Q: The target is a bacterial Trm112 family protein: MRAEVSLHPCPKGSLLKPLIPKPMIDKELLEILVCPETGEPLEEAGREIIVRLNELVELGTLVDRSGERVSEKIEGGLICRGGEYLYPVRENIPILLIENSIPVA

The starting minibinder is: PSPLPEEVEELIEEFEKILEELEEDMPLEEVKEKLGKINVEFAERLSKLKIKRRAARIAQKRFYKMFQRVLEKARRKQ

In silico complex, binder last:
Amino acid sequence: MRAEVSLHPCPKGSLLKPLIPKPMIDKELLEILVCPETGEPLEEAGREIIVRLNELVELGTLVDRSGERVSEKIEGGLICRGGEYLYPVRENIPILLIENSIPVA
Amino acid sequence: PSPLPEEVEELIEEFEKILEELEEDMPLEEVKEKLGKINVEFAERLSKLKIKRRAARIAQKRFYKMFQRVLEKARRKQ
Repeated sequence: MRAEVSLHPCPKGSLLKPLIPKPMIDKELLEILVCPETGEPLEEAGREIIVRLNELVELGTLVDRSGERVSEKIEGGLICRGGEYLYPVRENIPILLIENSIPVA
Repeated sequence: PSPLPEEVEELIEEFEKILEELEEDMPLEEVKEKLGKINVEFAERLSKLKIKRRAARIAQKRFYKMFQRVLEKARRKQ
């Protein structure tokens, strides 16, 4: 699928803008989890990144490292400090598989 | 809904047993260290099975439920 940059901003989903709740992952759990690719510590992604990724999900243009389109909005994500990839969090469960990570840098 | 592949079910059961064998009187910091290593090994072995996204999500859900239970039990130290 060719990705094209639009001259116009993405359609606004203002009616259903998600409220991103408080941190979805227990802090002590985060201290234990590490990036499965690099072994580096993880932290929760900020709201700004999640909102941006979900806009791409709605446009149908977000692809993870498996090459498959991410068709469901994500509730949150974990990234390495300064990392290139985000691991989605769904139903308070981190999906720590390299093939399901999403490029963010 | 399709059943989980047998190899996925076997992997989950193996790691559930490993998690259940963590000792209750073990210090919290030792439990955390072991949980970290167990998590890395589970993720590596699950990735090698090359399974569909749905099955991977189910496996991760079952693993992290037990993982969190073990961590909470160790915190209580009762």

A: All structures and binding changes here are predictions, not measurements.

Q: If the starting binder, our first reference, acquires Leu46 to Met and Phe67 to Tyr, which way does binding move?

A: Downward, in the prediction. On binder helix 2, Met46 meets target Leu97 as leucine does. On helix 3, Tyr67 keeps phenylalanine's contacts with target Leu29 and Ile32 and adds Leu33. A hydroxyl may suit that oily patch poorly, but either substitution could be responsible.

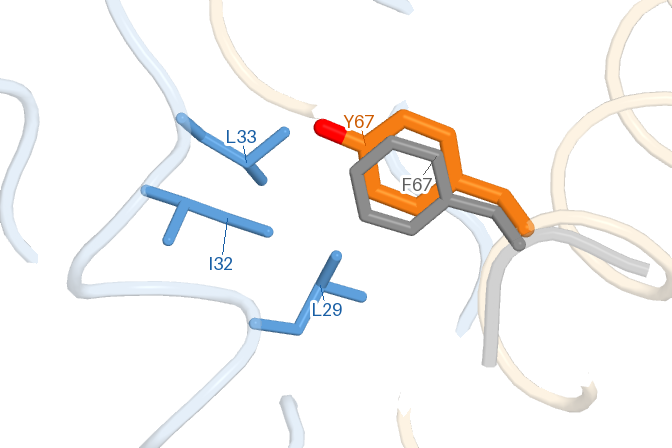
Phe67 to Tyr, with the old side chain gray, the new one orange, and target Leu29, Ile32 and Leu33 blue. Throughout, dashed lines are the polar contacts of just the one model drawn; the text follows the consensus of the predictions, so the two can differ.

Q: Do Lys32 to Leu and Tyr64 to Val reduce the binder's hold?

A: Yes, the predicted hold is greatly reduced. In the reference, Lys32 on helix 2 forms a salt bridge with target Glu31 and touches Ile32, while Tyr64 on helix 3 lies against target Leu33, Ile93 and Pro94. Lacking both the charge and the ring, the mutant cannot be placed reliably on the target.

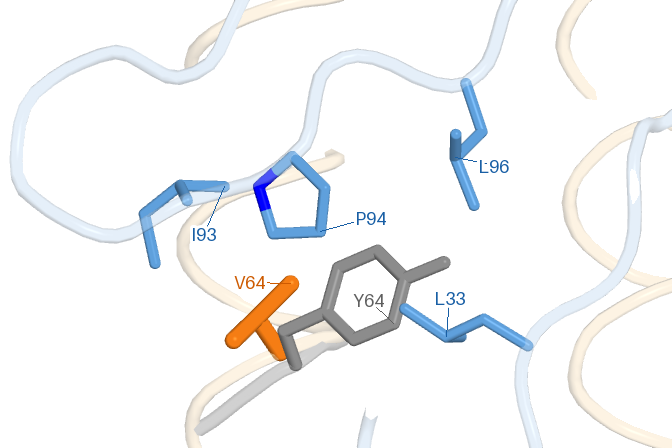
Tyr64 to Val, overlaid on the reference pose beside target Leu33, Ile93 and Pro94.

Q: Would Tyr64 to Ala alone make a stronger or weaker binder?

A: Much weaker, as modelled, with no dependable bound arrangement. A methyl group probably cannot cover the hydrophobic surface that tyrosine occupies at target Leu33, Ile93 and Pro94.

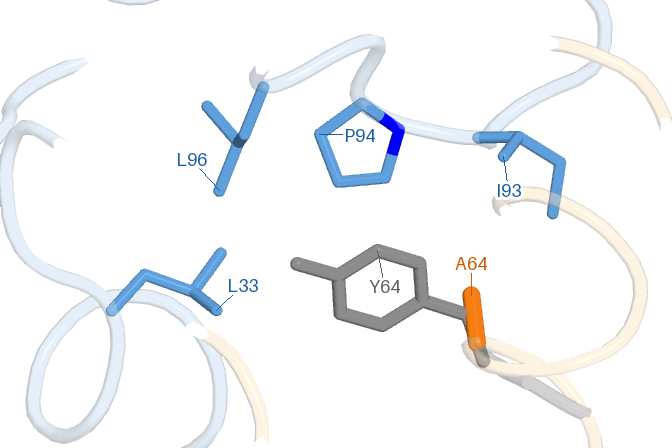
Tyr64 to Ala, overlaid on the reference pose beside target Leu33, Ile93 and Pro94.

Q: Does Arg57 to Asn hurt or help?

A: Neither, by prediction. Arg57 on helix 3 pairs with target Glu72 but also rests against the like-charged target Arg90. Asparagine trades both for a contact with target Ile95, so the lost attraction and relieved repulsion may cancel. Arg57 stays.

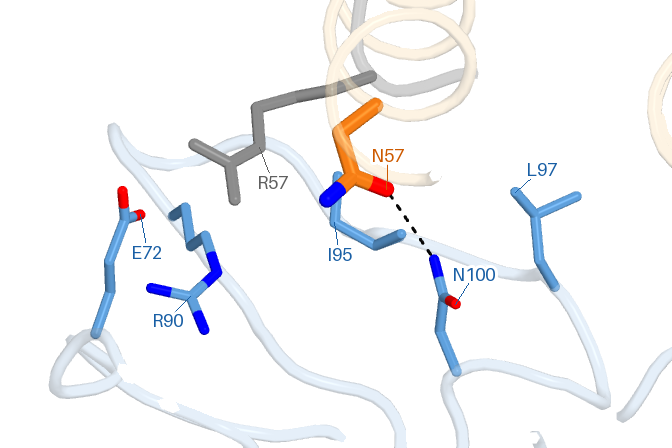
Arg57 to Asn near target Glu72, Arg90 and Ile95.

Q: Where does the Ser47 to Leu mutant land relative to the reference?

A: Below it in predicted binding, and its placement is uncertain. Ser47 on helix 2 hydrogen-bonds to target Glu99. Leucine's side chain cannot do that, which may explain the loss.

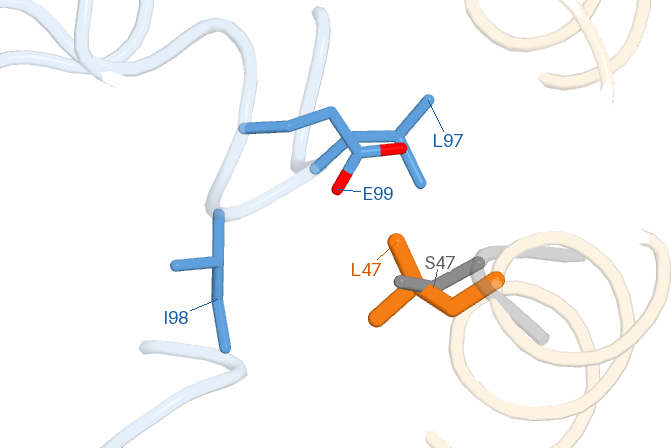
Ser47 to Leu, overlaid on the reference pose beside target Leu97, Ile98 and Glu99.

Q: Do Gly36 to Asp and Arg57 to Lys improve binding?

A: No, computed binding is far worse, and no convincing complex emerges. Gly36 on helix 2 only grazes target Ile32, so aspartate may push a charge against that hydrophobic side chain. Lysine keeps the charge with which Arg57 attracts target Glu72. Since position 57 tolerates asparagine, Asp36 is the likelier culprit, though it is not tested alone.

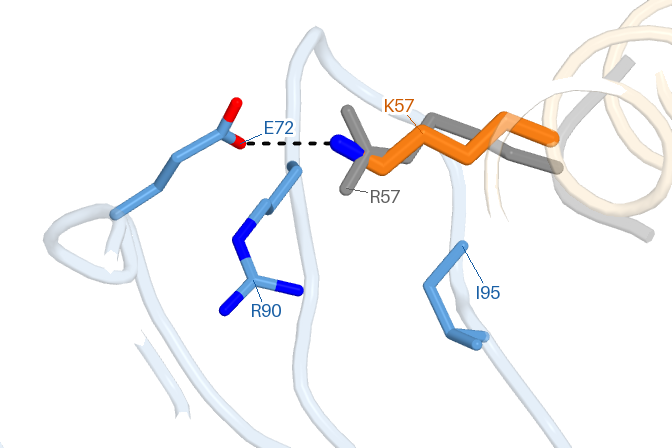
Arg57 to Lys near target Glu72, Arg90 and Ile95.

Q: Suppose the reference acquires Arg75 to Tyr. Where does binding go?

A: Probably nowhere; the prediction stays flat. Arg75 on helix 3 forms salt bridges with target Asp26 and Glu28, whereas tyrosine keeps only the packing against Glu28. Those bridges seem dispensable, perhaps because water competes for them. The reference is unchanged.

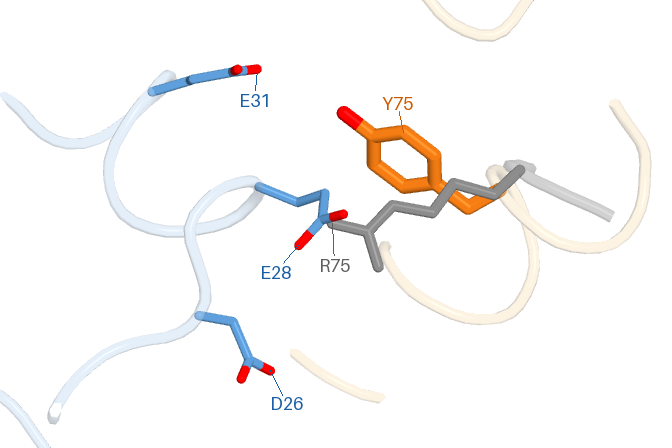
Arg75 to Tyr near target Asp26, Glu28 and Glu31.

Q: Does combining Tyr64 to Ala with Arg75 to Lys loosen the hold?

A: Yes, the modelled hold is far looser, with no trustworthy placement. Lysine retains the charge that faces target Asp26 and Glu28 in the reference, but alanine removes the ring from target Leu33, Ile93 and Pro94, which alone already causes a large drop.

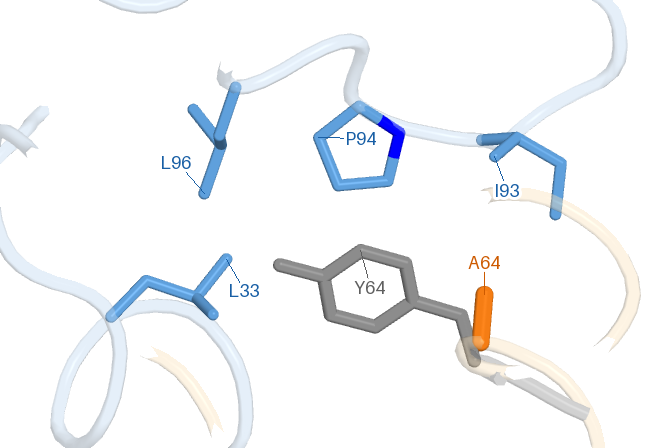
Tyr64 to Ala from this double mutant, overlaid on the reference pose near target Leu33, Ile93 and Pro94.

Q: Would you call the Ser47 to Asn mutant stronger or weaker?

A: Neither; it is predicted to be comparable, so serine stays. Asparagine gives up the hydrogen bond to target Glu99, but makes one to the Ile98 backbone and nestles against Leu97 and Ile98. One polar attachment apparently replaces another.

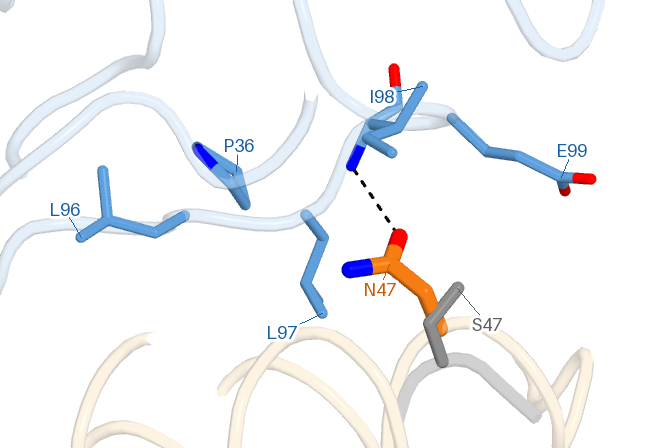
Ser47 to Asn near target Leu97, Ile98 and Glu99.

Q: Say whether Tyr64 to Leu with Phe67 to Tyr hurts or helps.

A: It hurts predicted binding badly, leaving the new contacts unresolved. The original rings together cover target Leu29, Ile32, Leu33, Ile93 and Pro94. Leucine fares like valine and alanine at binder position 64, suggesting hydrophobicity alone is insufficient there, although Tyr67 may share the blame.

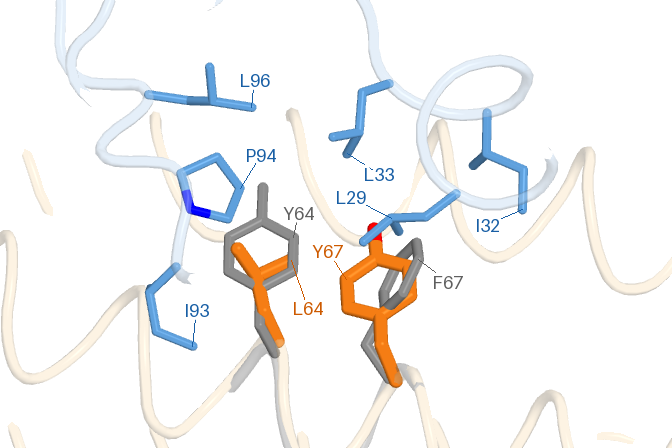
Tyr64 to Leu and Phe67 to Tyr, overlaid on the reference pose near target Leu29, Ile32, Leu33, Ile93 and Pro94.

Q: How does Asn39 to Tyr compare with the reference?

A: It lands above it in predicted binding and becomes the new reference. Asn39 on helix 2 only brushes target Leu33, Val34 and Leu96. Tyrosine presses against Leu33 and Leu96 and hydrogen-bonds to the target's Pro94 backbone, plausibly using both ring and hydroxyl. That seems to outweigh the contacts lost between binder Leu35, Tyr64 and Leu71 and target Ile32, Leu33 and Glu28, respectively.

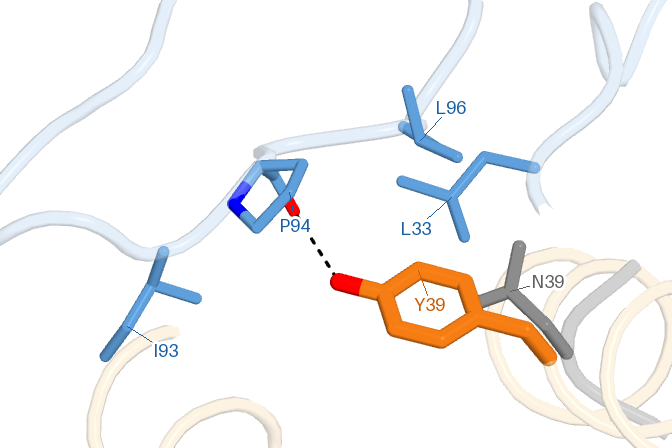
Asn39 to Tyr, with the old binder overlaid on the new pose, near target Leu33, Pro94 and Leu96.

Q: Is binding improved by Lys32 to Met with Phe67 to Leu?

A: No, it is expected to worsen. Lys32 now bridges to target Glu28 and Glu31, whereas methionine retains only the contact with Ile32. Leu67 loses phenylalanine's contact with target Leu29. Elsewhere, binder Val40 and Ala43 gain packing, but Ser47 loses its bond to target Glu99 and binder Leu71 leaves target Ile32. The two substitutions' effects cannot be separated.

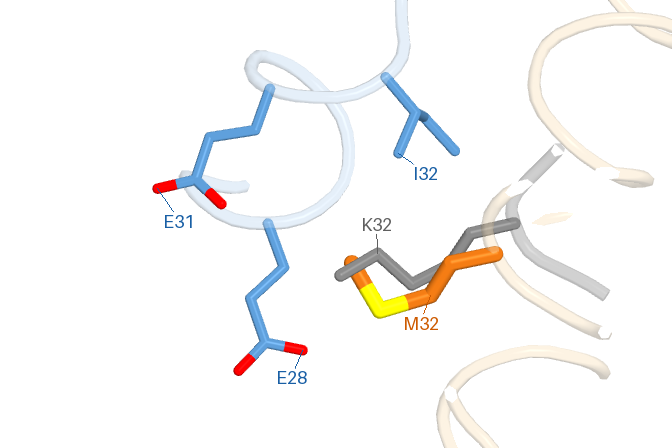
Lys32 to Met near target Glu28, Glu31 and Ile32.

Q: If the reference takes on Lys61 to Arg and Gln68 to Met, which way does binding shift?

A: Sharply upward, by prediction, and both helix 3 substitutions are carried forward. Arg61, like lysine, pairs with target Glu91 and leans on Ile93. Gln68 has no stable partner in the reference, while methionine reaches the hydrophobic target Leu29. Binder Tyr39 also gains packing against target Pro94, and binder Tyr64 bonds to the backbone of target Asn92. Against that, binder Gln60 leaves target Leu97, and binder Glu72 nears the like-charged target Asp26.

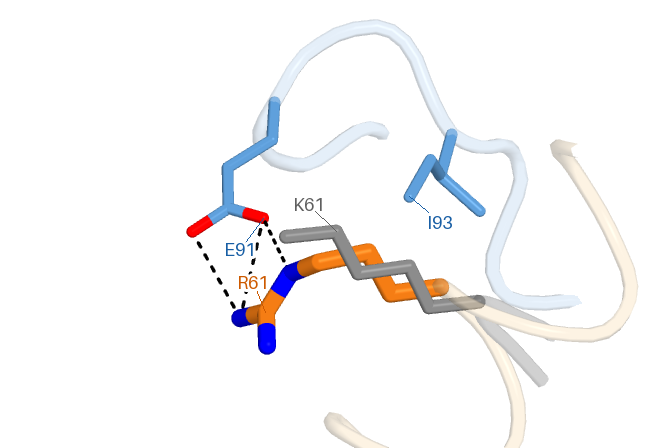
Lys61 to Arg near target Glu91 and Ile93.

Q: Does Arg53 to Lys weaken the grip?

A: Yes, the computed grip weakens. Lysine at this helix 3 position keeps the salt bridges to target Asp64 and Glu68, but loses the hydrogen bond to Ser66 and the packing against Glu68. Arginine's broad guanidinium group appears to supply more than charge.

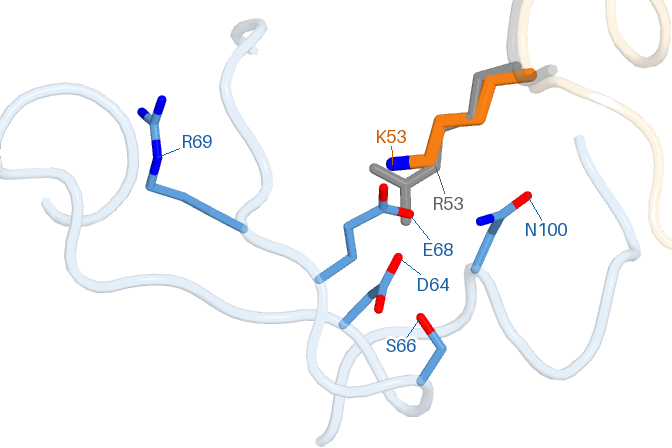
Arg53 to Lys near target Asp64, Ser66 and Glu68.

Q: With Leu28 to Pro and Arg61 to Lys, is the binder stronger or weaker?

A: About the same, as modelled, so the reference stands. Binder Leu28 on helix 2 hardly reaches target Glu28, and proline makes no lasting contact. Lys61 still engages target Glu91 and Ile93. Binder Val40, Phe67 and Met68 gain packing, while Lys32 loses its bridge to target Glu31. The tolerated return to lysine hints that Met68 drives the earlier gain, though Pro28 clouds the comparison.

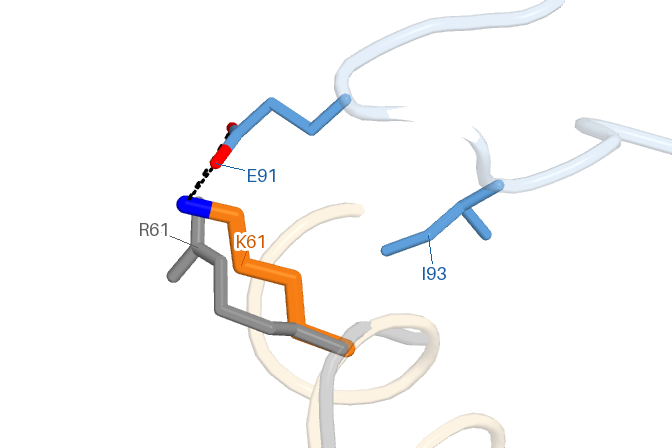
Arg61 to Lys near target Glu91 and Ile93.

Q: Do Ser47 to Glu and Ala55 to Ile hurt or help?

A: They help predicted binding, and both are kept. Where serine bonds only to target Glu99, glutamate lies along Leu97, Ile98 and Glu99 and hydrogen-bonds to the backbone of the latter two. They begin a target helix, where exposed amide groups may welcome a carboxylate despite Glu99's like charge. Position 55 on binder helix 3 has no consistent target contact before or after, but an indirect contribution remains possible.

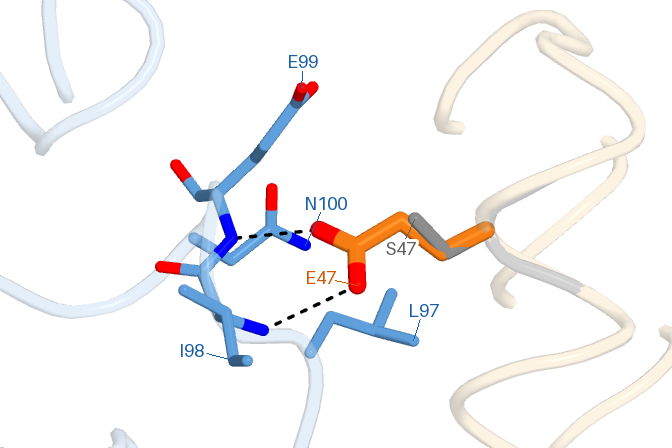
Ser47 to Glu near target Leu97, Ile98, Glu99 and Asn100.

Q: Which design is best overall?

A: The one carrying Tyr39, Glu47, Ile55, Arg61 and Met68. It is predicted to bind far better than the start, with a confidently modelled interface: PSPLPEEVEELIEEFEKILEELEEDMPLEEVKEKLGKIYVEFAERLEKLKIKRRIARIAQRRFYKMFMRVLEKARRKQ

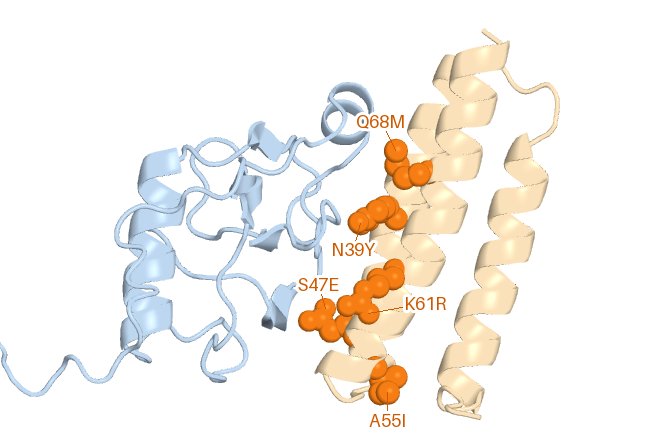
The final complex, with the target pale blue, the binder pale orange, and side chains that differ from the start as orange spheres.

Q: What does this target want from a binder?

A: The predictions favor large side chains over the hydrophobic surface formed by target Leu29, Leu33, Ile93, Pro94 and Leu96. On the binder, that means tyrosines at 39 and 64, which also bond to target backbone, probably supported by Phe67 and Met68. Around them, the predictions favor arginine at 53, either lysine or arginine at 61, probably lysine at 32, and a hydrogen-bonding residue at 47, with glutamate in the best design. Positions 57 and 75 look more forgiving.

They argue against shrinking Tyr64, putting leucine at 47 or swapping Arg53 for lysine and, less certainly, against aspartate at 36 or replacing Phe67.